The target is a DUF1795 domain-containing protein from Bacillaceae. Its binding site is a largely hydrophobic face of β-strands, bordered by a helix and by charged loops.

Target sequence: MLNKLLLTLTAGLLVLSGCGADAEEKEEQPQKTEQQEEQAKKEDTQQEALYKKGGLVVSEVSGWSVGKEKEDPLTVNFNHQNLKAIASVINTDKSFEQLKNELLNGAGDVEVLKEEDGHFSYHSKHEESIRTDVYITQHDQQTLVLSFLSKTDVYDEVKASIKEFQSAVNLQK

Starting minibinder, 74 residues: QEELKEEADKFVERYKKMIASGSPSPEGMYQGYVKLQEFIFQVEDDPELAEIAEEALEEFEELLEELEEEEEEQ

Predicted complex (target, then binder):
């Protein structure tokens, strides 16, 4: 239903201002304190969380950094060369199929490129330059939704980085 | 330049209508945010488009804040 509105306007125009630009000073503080792994944790000197908040736990992965975050629901951007990831933890009892259908409806007029257990991908039928891969993990009443944005023509070059980061993003048990 | 701004404004208007016409769920808000991020990612190499994208996002964020204030219990 909202898909029709997006089709006529999505001729390459998605707009997003820098919520992260405003959060520039906020992003700086947490890392400098959490990166002192030496004294307190002798056994696990290499294991650092890149991000940890609201049930979302992301391990450090080379080349990935934390970007902007917003609330309601908690949604966090992560950046990599030629690649973006957007993660959220949502309290819902909807099934994977229900969530997939809702997300695809919200995505607009899209072509689904892949569907498998816990993962689907798509691009716009009218604007194929961005490929989106969505991974959904559910534990108890929490659902982790993780979307990767890649340029369609370089997806084969970045898909290994997608899989690596996807394995690093977890729900805290 | 002015044409690009008009396109950005139309995009924000469409998002406003999308949110206003539906009952925004957390999943819907997430997906709307993803769609905005897809656009930013698509135009990030063009500084003029990126600037227009930033302005439109500010309007979108204001709309989201209004929706949060109107929710009774969340």
């Amino acid at each position: 239903m909202l898909n029709k509105l997006l089709l006529t306007l999505t001729a390459g125009l998605l707009v997003l201002s820098g919520c992260g630009a405003d959060a520039e000073e906020k992003e700086e503080q947490p890392q400098k304190t959490e990166q002192q792994e030496e004294q307190a944790k002798k056994e696990d000197t290499q294991q650092e969380a890149l991000y940890k908040k609201g049930g979302l736990v992301v391990s450090e992965v080379s080349g990935w950094s934390v970007g902007k975050e917003k609330e309601d629901p908690l949604t966090v951007n992560f950046n990599h060369q030629n690649l973006k990831a957007i993660a959220s933890v949502i309290n819902t009892d909807k099934s994977f199929e229900q969530l997939k259908n809702e997300l695809l409806n919200g995505a607009g007029d899209v072509e689904v490129l892949k569907e498998e257990d816990g993962h689907f991908s798509y691009h716009s039928k009218h604007e194929e330059s961005i490929r989106t891969d969505v991974y959904i993990t559910q534990h108890d009443q929490q659902t982790l939704v993780l979307s990767f944005l890649s340029k369609t023509d370089v997806y084969d070059e970045v898909k290994a980085s997608i899989k690596e980061f996807q394995s690093a993003v977890n729900l805290q048990k | 330049q002015e044409e690009l701004k008009e396109e950005a404004d139309k995009f924000v208007e469409r998002y406003k209508k999308m949110i206003a016409s539906g009952s925004p769920s957390p999943e819907g808000m997430y997906q709307g945010y993803v769609k905005l991020q897809e656009f930013i990612f698509q135009v990030e190499d063009d500084p003029e488009l990126a600037e227009i994208a930033e302005e439109a996002l500010e309007e979108f964020e204001e709309l989201l804040e209004e929706l949060e204030e109107e929710e009774e219990e969340q």

The binder's second helix lies across target I86, I130, V145 and L149, beside the target helix bearing L99 to A107. All structures and outcomes described here are computed predictions rather than experimental measurements.

## Round 1

Introduced into the binder, F11→L, K17→D and E61→Q leave predicted affinity about the same and are not kept. Binder position 11, in helix 1, loses contact with target L9 and L13, and position 17 no longer grazes L5, while Q61 in helix 3 reaches target K70. Those helix 1 contacts appear dispensable.

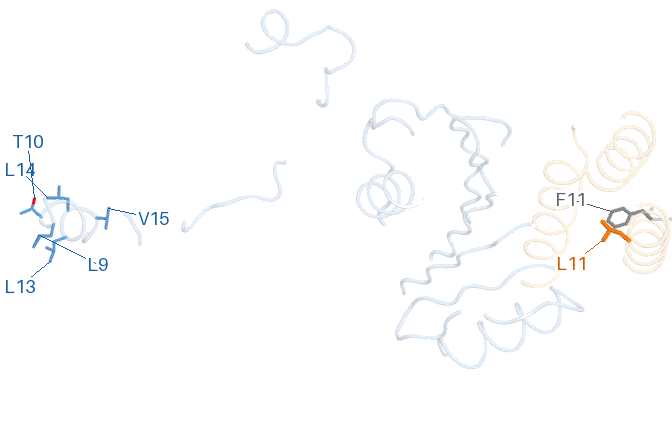
F11→L near target L9, L13 and V15, with the old side chain gray, the new one orange and target residues blue. Only one of the repeated predictions is pictured each time, with dashes for its possible hydrogen bonds; the text goes by what most predictions agree on, which may be fewer bonds.

## Round 2

The variant G28→I, Y30→F, E38→A is predicted to be affinity-enhancing and becomes the best design so far. In helix 2, F30 keeps tyrosine's packing against target T75, I86, S88 and V145 without its hydrogen bonds. A38 gives up hydrogen bonds to target Y122 and T132 but still meets L149, and binder I28 makes no stable contact. Burying fewer polar groups may help, although no substitution is isolated.

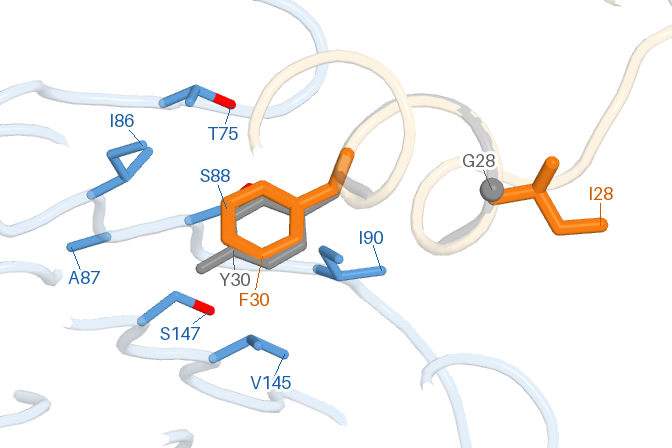
Y30→F and G28→I, with target T75, I86, S88 and V145.

## Round 3

The predicted affinity of the F30→R, Q37→K, F41→V variant comes out far behind the best design so far. No reliable pose emerges. Plausibly, two new positive charges are poorly accommodated near target I86, while valine cannot cover the patch around target I130 and L149.

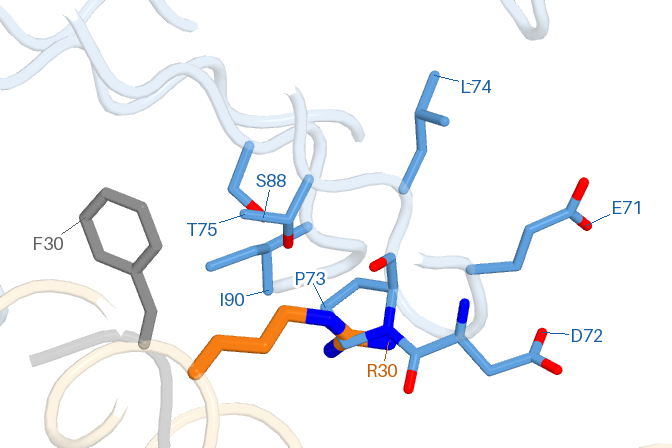
F30→R laid onto the earlier design's pose, near target T75, S88 and I90.

## Round 4

With Y33→S and F41→L in place, the binder is predicted to underperform the best design so far by a wide margin. Serine loses the ring's packing against target T75 and I86 and its hydrogen bond to N77. Leucine retains target I130, L149 and S150 but not N82, L83 or K151. A new salt bridge from binder D45 to target K151 apparently cannot offset the lost surface.

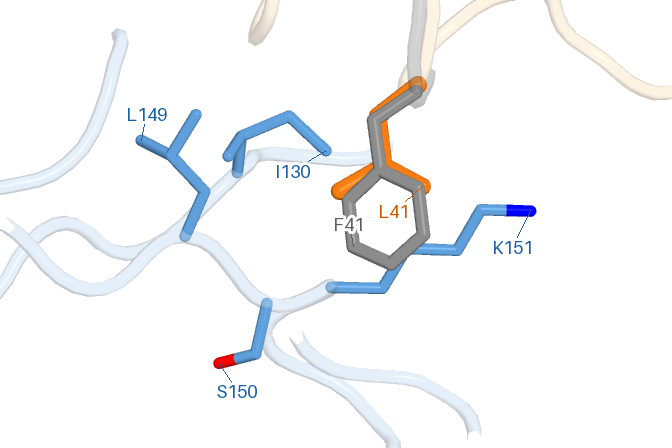
F41→L beside target I130, L149 and K151, with the old binder laid onto the new pose.

## Round 5

For P26→Q with A38→Q, computed affinity goes down. At the start of helix 2, Q26 keeps proline's contacts with target P73 and I90. Q38 restores hydrogen bonds to target Y122 and T132, but the pose shifts and binder F41 leaves target K84. These bonds may not repay the burial of a larger polar group, and losing proline may also matter.

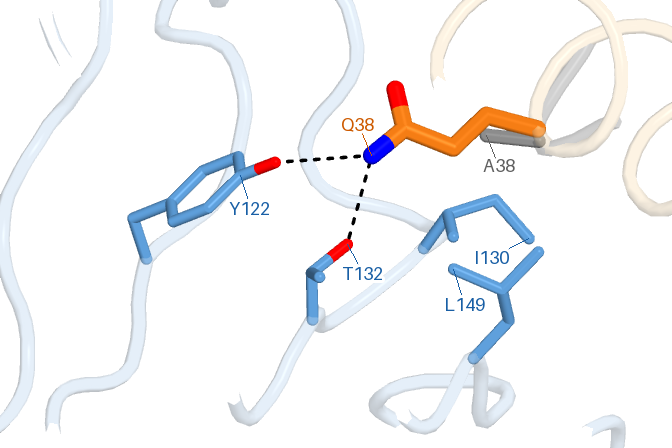
A38→Q with target Y122, I130, T132 and L149.

## Round 6

Versus the best design so far, the E27→P, Q42→A, L49→R variant is predicted to bind about equally well and is not kept. P27 exchanges a salt bridge to target K94 for packing against I90 and L103, and removes a negative charge near target E102. A42 loses a hydrogen bond to target E127, and binder R49 has no stable partner. Gains and losses may cancel.

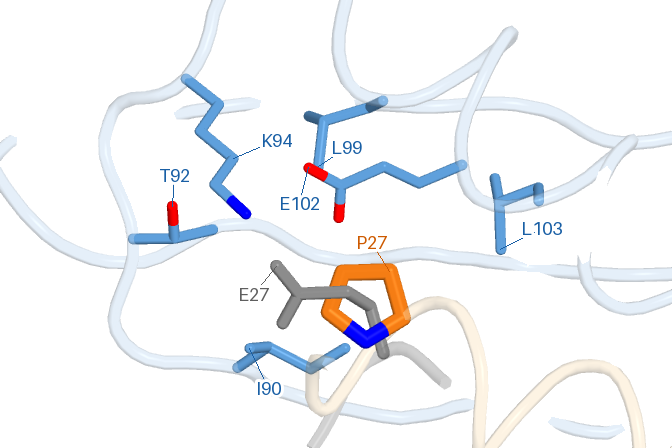
E27→P among target I90, K94, L99 and E102.

## Round 7

Introducing Q37→N and I40→G roughly conserves predicted affinity, and neither is carried forward. The shorter amide still rests against target I86 and adds a hydrogen bond to N77, without evident benefit. Binder position 40 makes no persistent contact in either form.

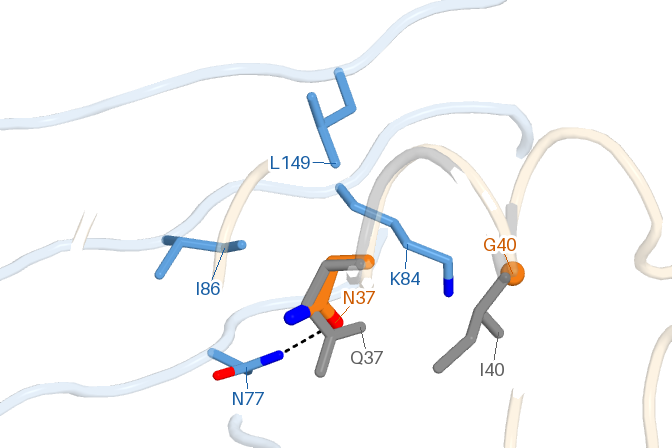
Q37→N and I40→G, with target N77, K84 and I86.

## Round 8

The variant R14→Q, E27→H, E61→H is predicted to be strongly affinity-lowering. H27 hydrogen-bonds to target E102, but the histidines forfeit salt bridges to target K94 and K70, and binder position 14 stays out of contact. Since round 6 tolerates losing the K94 bridge, histidine's bulk or the loss at K70 is a likelier cause.

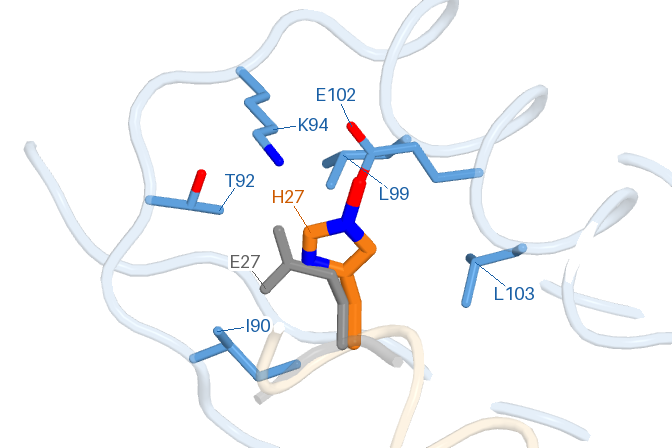
E27→H beside target K94, L99 and E102.

## Round 9

Set against the best design so far, the A38→R, Q42→M, E61→A variant comes out behind in modelled affinity. R38 brings a long, charged side chain against hydrophobic target I130 and L149. M42 loses the hydrogen bond to target E127, and A61 the salt bridge to target K70. Any of these could contribute.

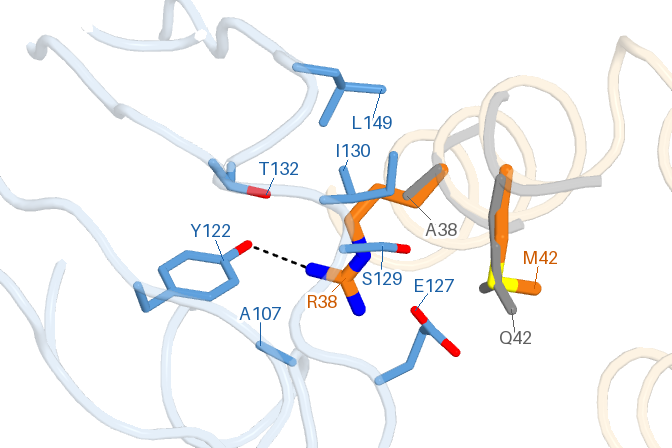
Q42→M and A38→R, with target E127, I130 and L149.

## Round 10

With A38→L, F41→R and Q42→E, the binder is expected to fall far short of the best design so far. It cannot be placed on the target with confidence. The earlier pose suggests that arginine disrupts the hydrophobic packing of binder F41, while glutamate faces a like charge in target E127.

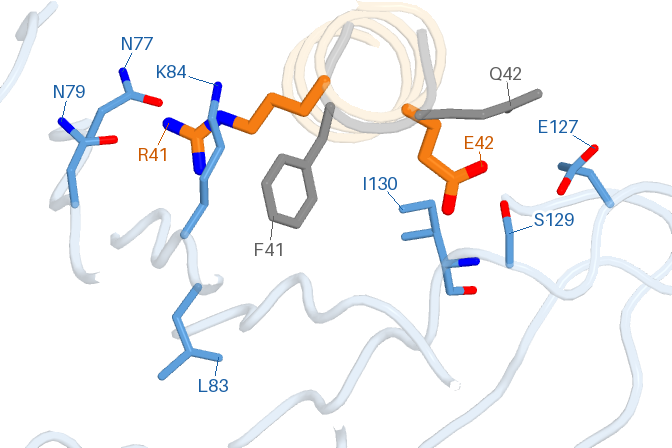
F41→R and Q42→E laid onto the earlier design's pose, near target K84, E127 and I130.

## Round 11

For E27→W, Q31→V and K35→S together, computed affinity drops sharply. Tryptophan packs broadly, reaching target I90, L103 and V145. However, V31 loses hydrogen bonds to target Y122 and the L103 backbone, and S35 loses one to the target A107 backbone. Binder F41 also leaves target K84 and K151, so the added bulk may displace the helix.

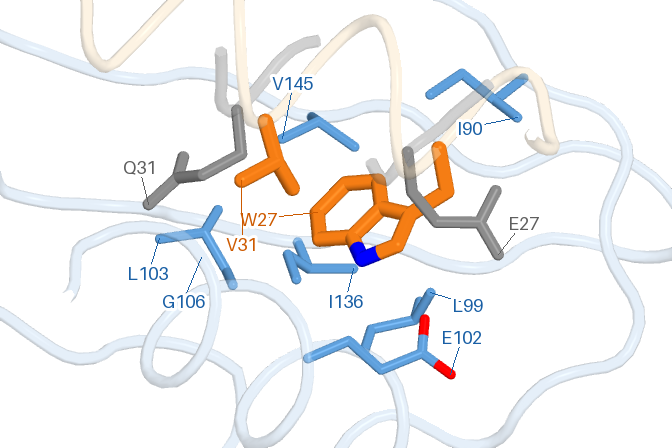
E27→W and Q31→V, with target I90, L99, L103 and G106.

## Round 12

Versus the best design so far, the E27→A, E68→Q, E72→R variant is predicted to bind better, and it takes over. A27 surrenders the bridge to target K94 and touches L103, while binder S25 gains a hydrogen bond to target E102. Each substitution removes a glutamate near a target acid, E102 for the first and D72 for the two in helix 3. Reduced repulsion is a plausible shared explanation.

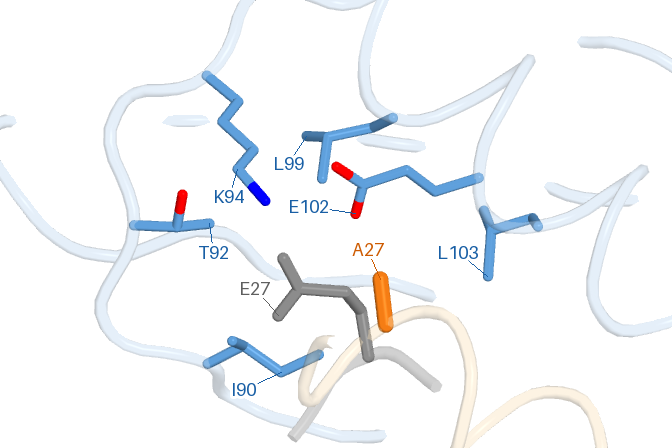
E27→A near target K94, E102 and L103.

## Round 13

Introduced together, I28→V, F30→E and E61→K severely compromise predicted affinity. In a shifted pose, binder position 30 abandons target I86, S88 and V145 for a salt bridge with K70. V28 still meets target E102, and position 61 loses only a marginal contact, so removing the buried ring is the likeliest cause.

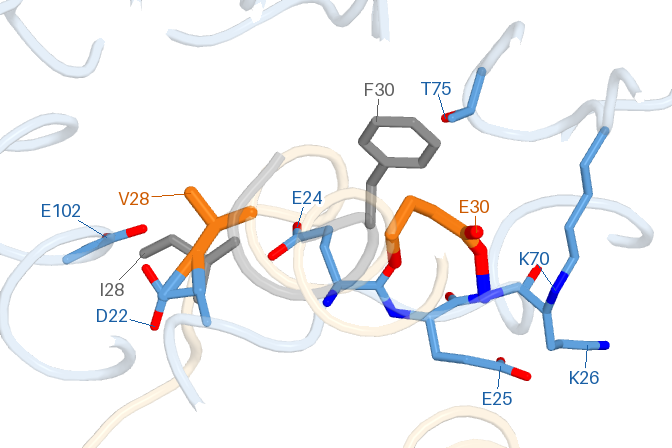
F30→E and I28→V with target K70, T75 and E102, the old binder laid onto the new pose.

## Round 14

The variant F41→M, Q42→A, Q68→A is modelled as affinity-enhancing and is carried forward. Flexible methionine keeps target I130, L149, S150 and K151 while releasing N82 and L83. A42 preserves packing against target E127 and I130, and A68 only brushes the target. New hydrogen bonds, from binder K35 to the target A107 backbone and binder Q37 to target N77, suggest better seating of helix 2, although helix 1 loses bonds.

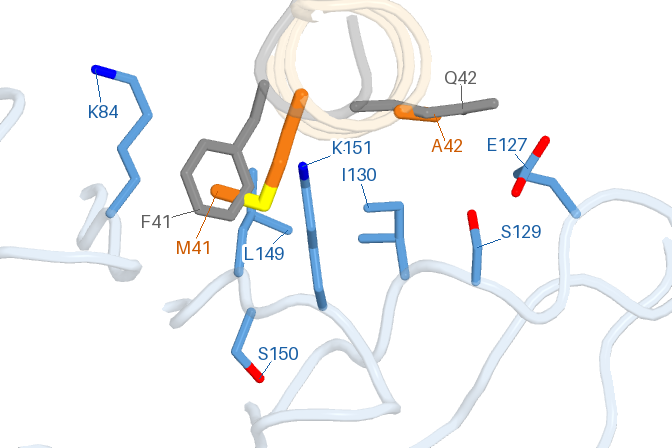
F41→M and Q42→A, with target E127, I130, L149 and K151.

## Round 15

The predicted affinity of the S25→T, A27→P, L67→F variant comes out about even with the best design so far, which stands. Threonine preserves serine's hydrogen bond to target E102, proline fits closer to target I90 and L99, and phenylalanine skims target D72 and P73. These peripheral contacts seem to add little.

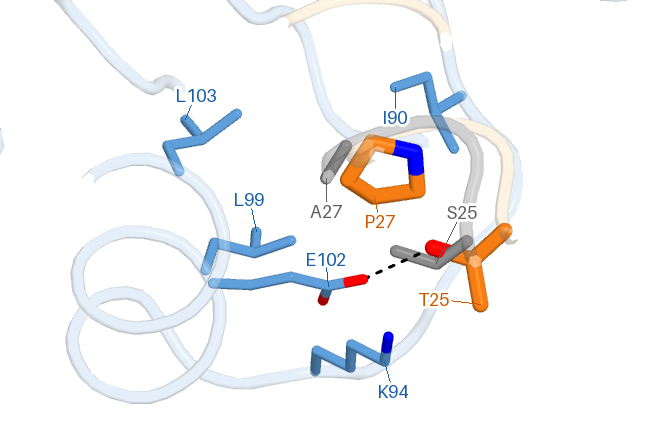
A27→P and S25→T, with target I90, L99 and E102.

## Round 16

With A38→Q, M41→F and E65→P in place, the binder is predicted to underperform the best design so far. Q38 again bonds to target Y122 and T132, and F41 regains target N82 and L83, but binder Q31 and K35 lose their bonds to the target helix backbone. As in round 5, glutamine may crowd the interface; proline could also distort helix 3.

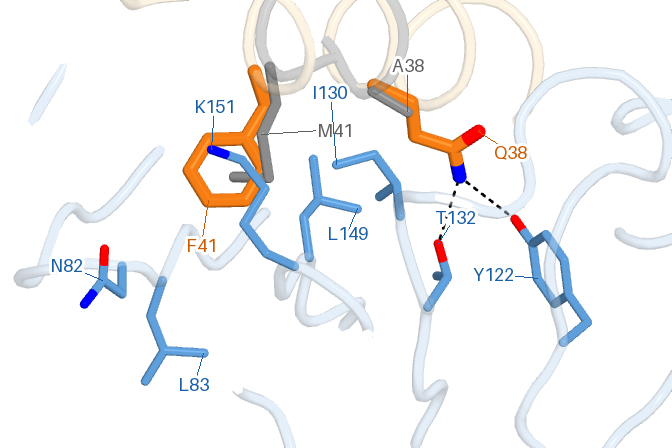
M41→F and A38→Q, with target L83, Y122, T132 and L149.

## Round 17

For L64→Q with A68→H, computed affinity falls. These helix 3 residues form hydrogen bonds to target K70 and D72, respectively, but leucine's packing against K70 is lost, as is a salt bridge between binder R72 and target D72. Hydrogen bonds at the rim compete with water and may be poor compensation.

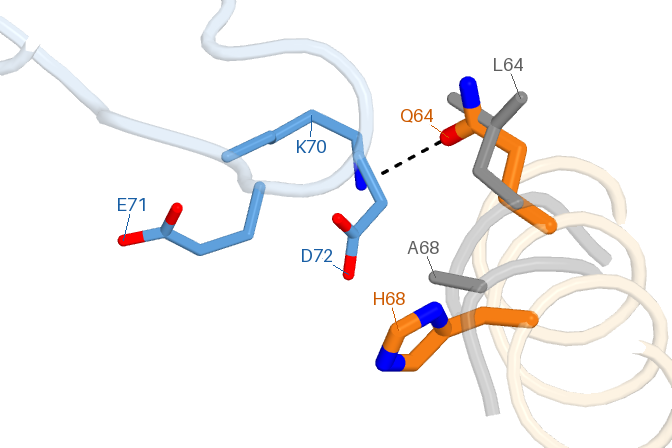
A68→H and L64→Q beside target K70, E71 and D72.

## Round 18

Versus the best design so far, the V34→N, L49→R variant is predicted to bind better and is kept. Midway along helix 2, N34 turns a packing contact with target S147 into a hydrogen bond, and binder K35 moves its backbone bond from target A107 to G106. Binder R49 has no stable contact and also appears in the neutral round 6, so pairing the serine hydroxyl is the more probable benefit, though it is not tested alone.

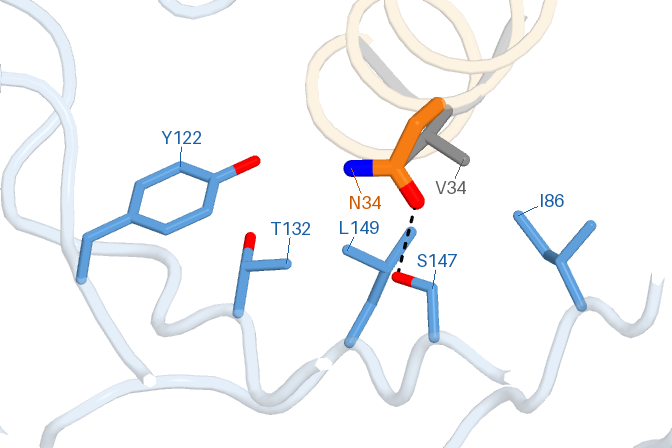
V34→N with target I86, Y122 and S147.

## The final design

The round 18 design is the best overall, with a confidently modelled interface and predicted binding far better than the start. It carries E27→A, G28→I, Y30→F, V34→N, E38→A, F41→M, Q42→A, L49→R, E68→A and E72→R.

Final sequence: QEELKEEADKFVERYKKMIASGSPSPAIMFQGYNKLQAFIMAVEDDPERAEIAEEALEEFEELLEELAEEEREQ

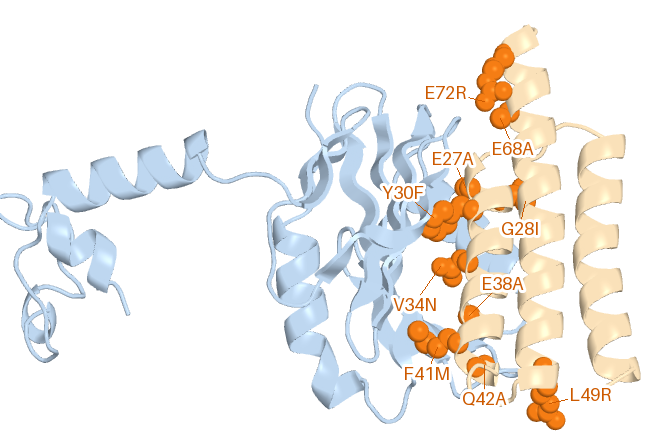
The final complex, with the target pale blue, the binder pale orange and side chains that differ from the start as orange spheres.

The predictions favor an interface carried by binder helix 2, although grouped substitutions make each preference an inference. Its hydrophobic anchors are phenylalanine at 30 against target I86 and V145, tyrosine at 33 against target T75 and N77, and methionine or phenylalanine at 41 against target I130 and L149. Amides suit positions 31 and 34, where they pair with target Y122 and S147, respectively. Alanine suits 27, 38 and 42, with proline also tolerated at 27.

The predictions disfavor charge at 30 or 41, shrinking 33 and 41 together, bulky rings at 27, and larger residues at 38 even when they add hydrogen bonds. At the rim, they favor acidic binder residues near the target's K68 and K70, and none facing its E102 or D72.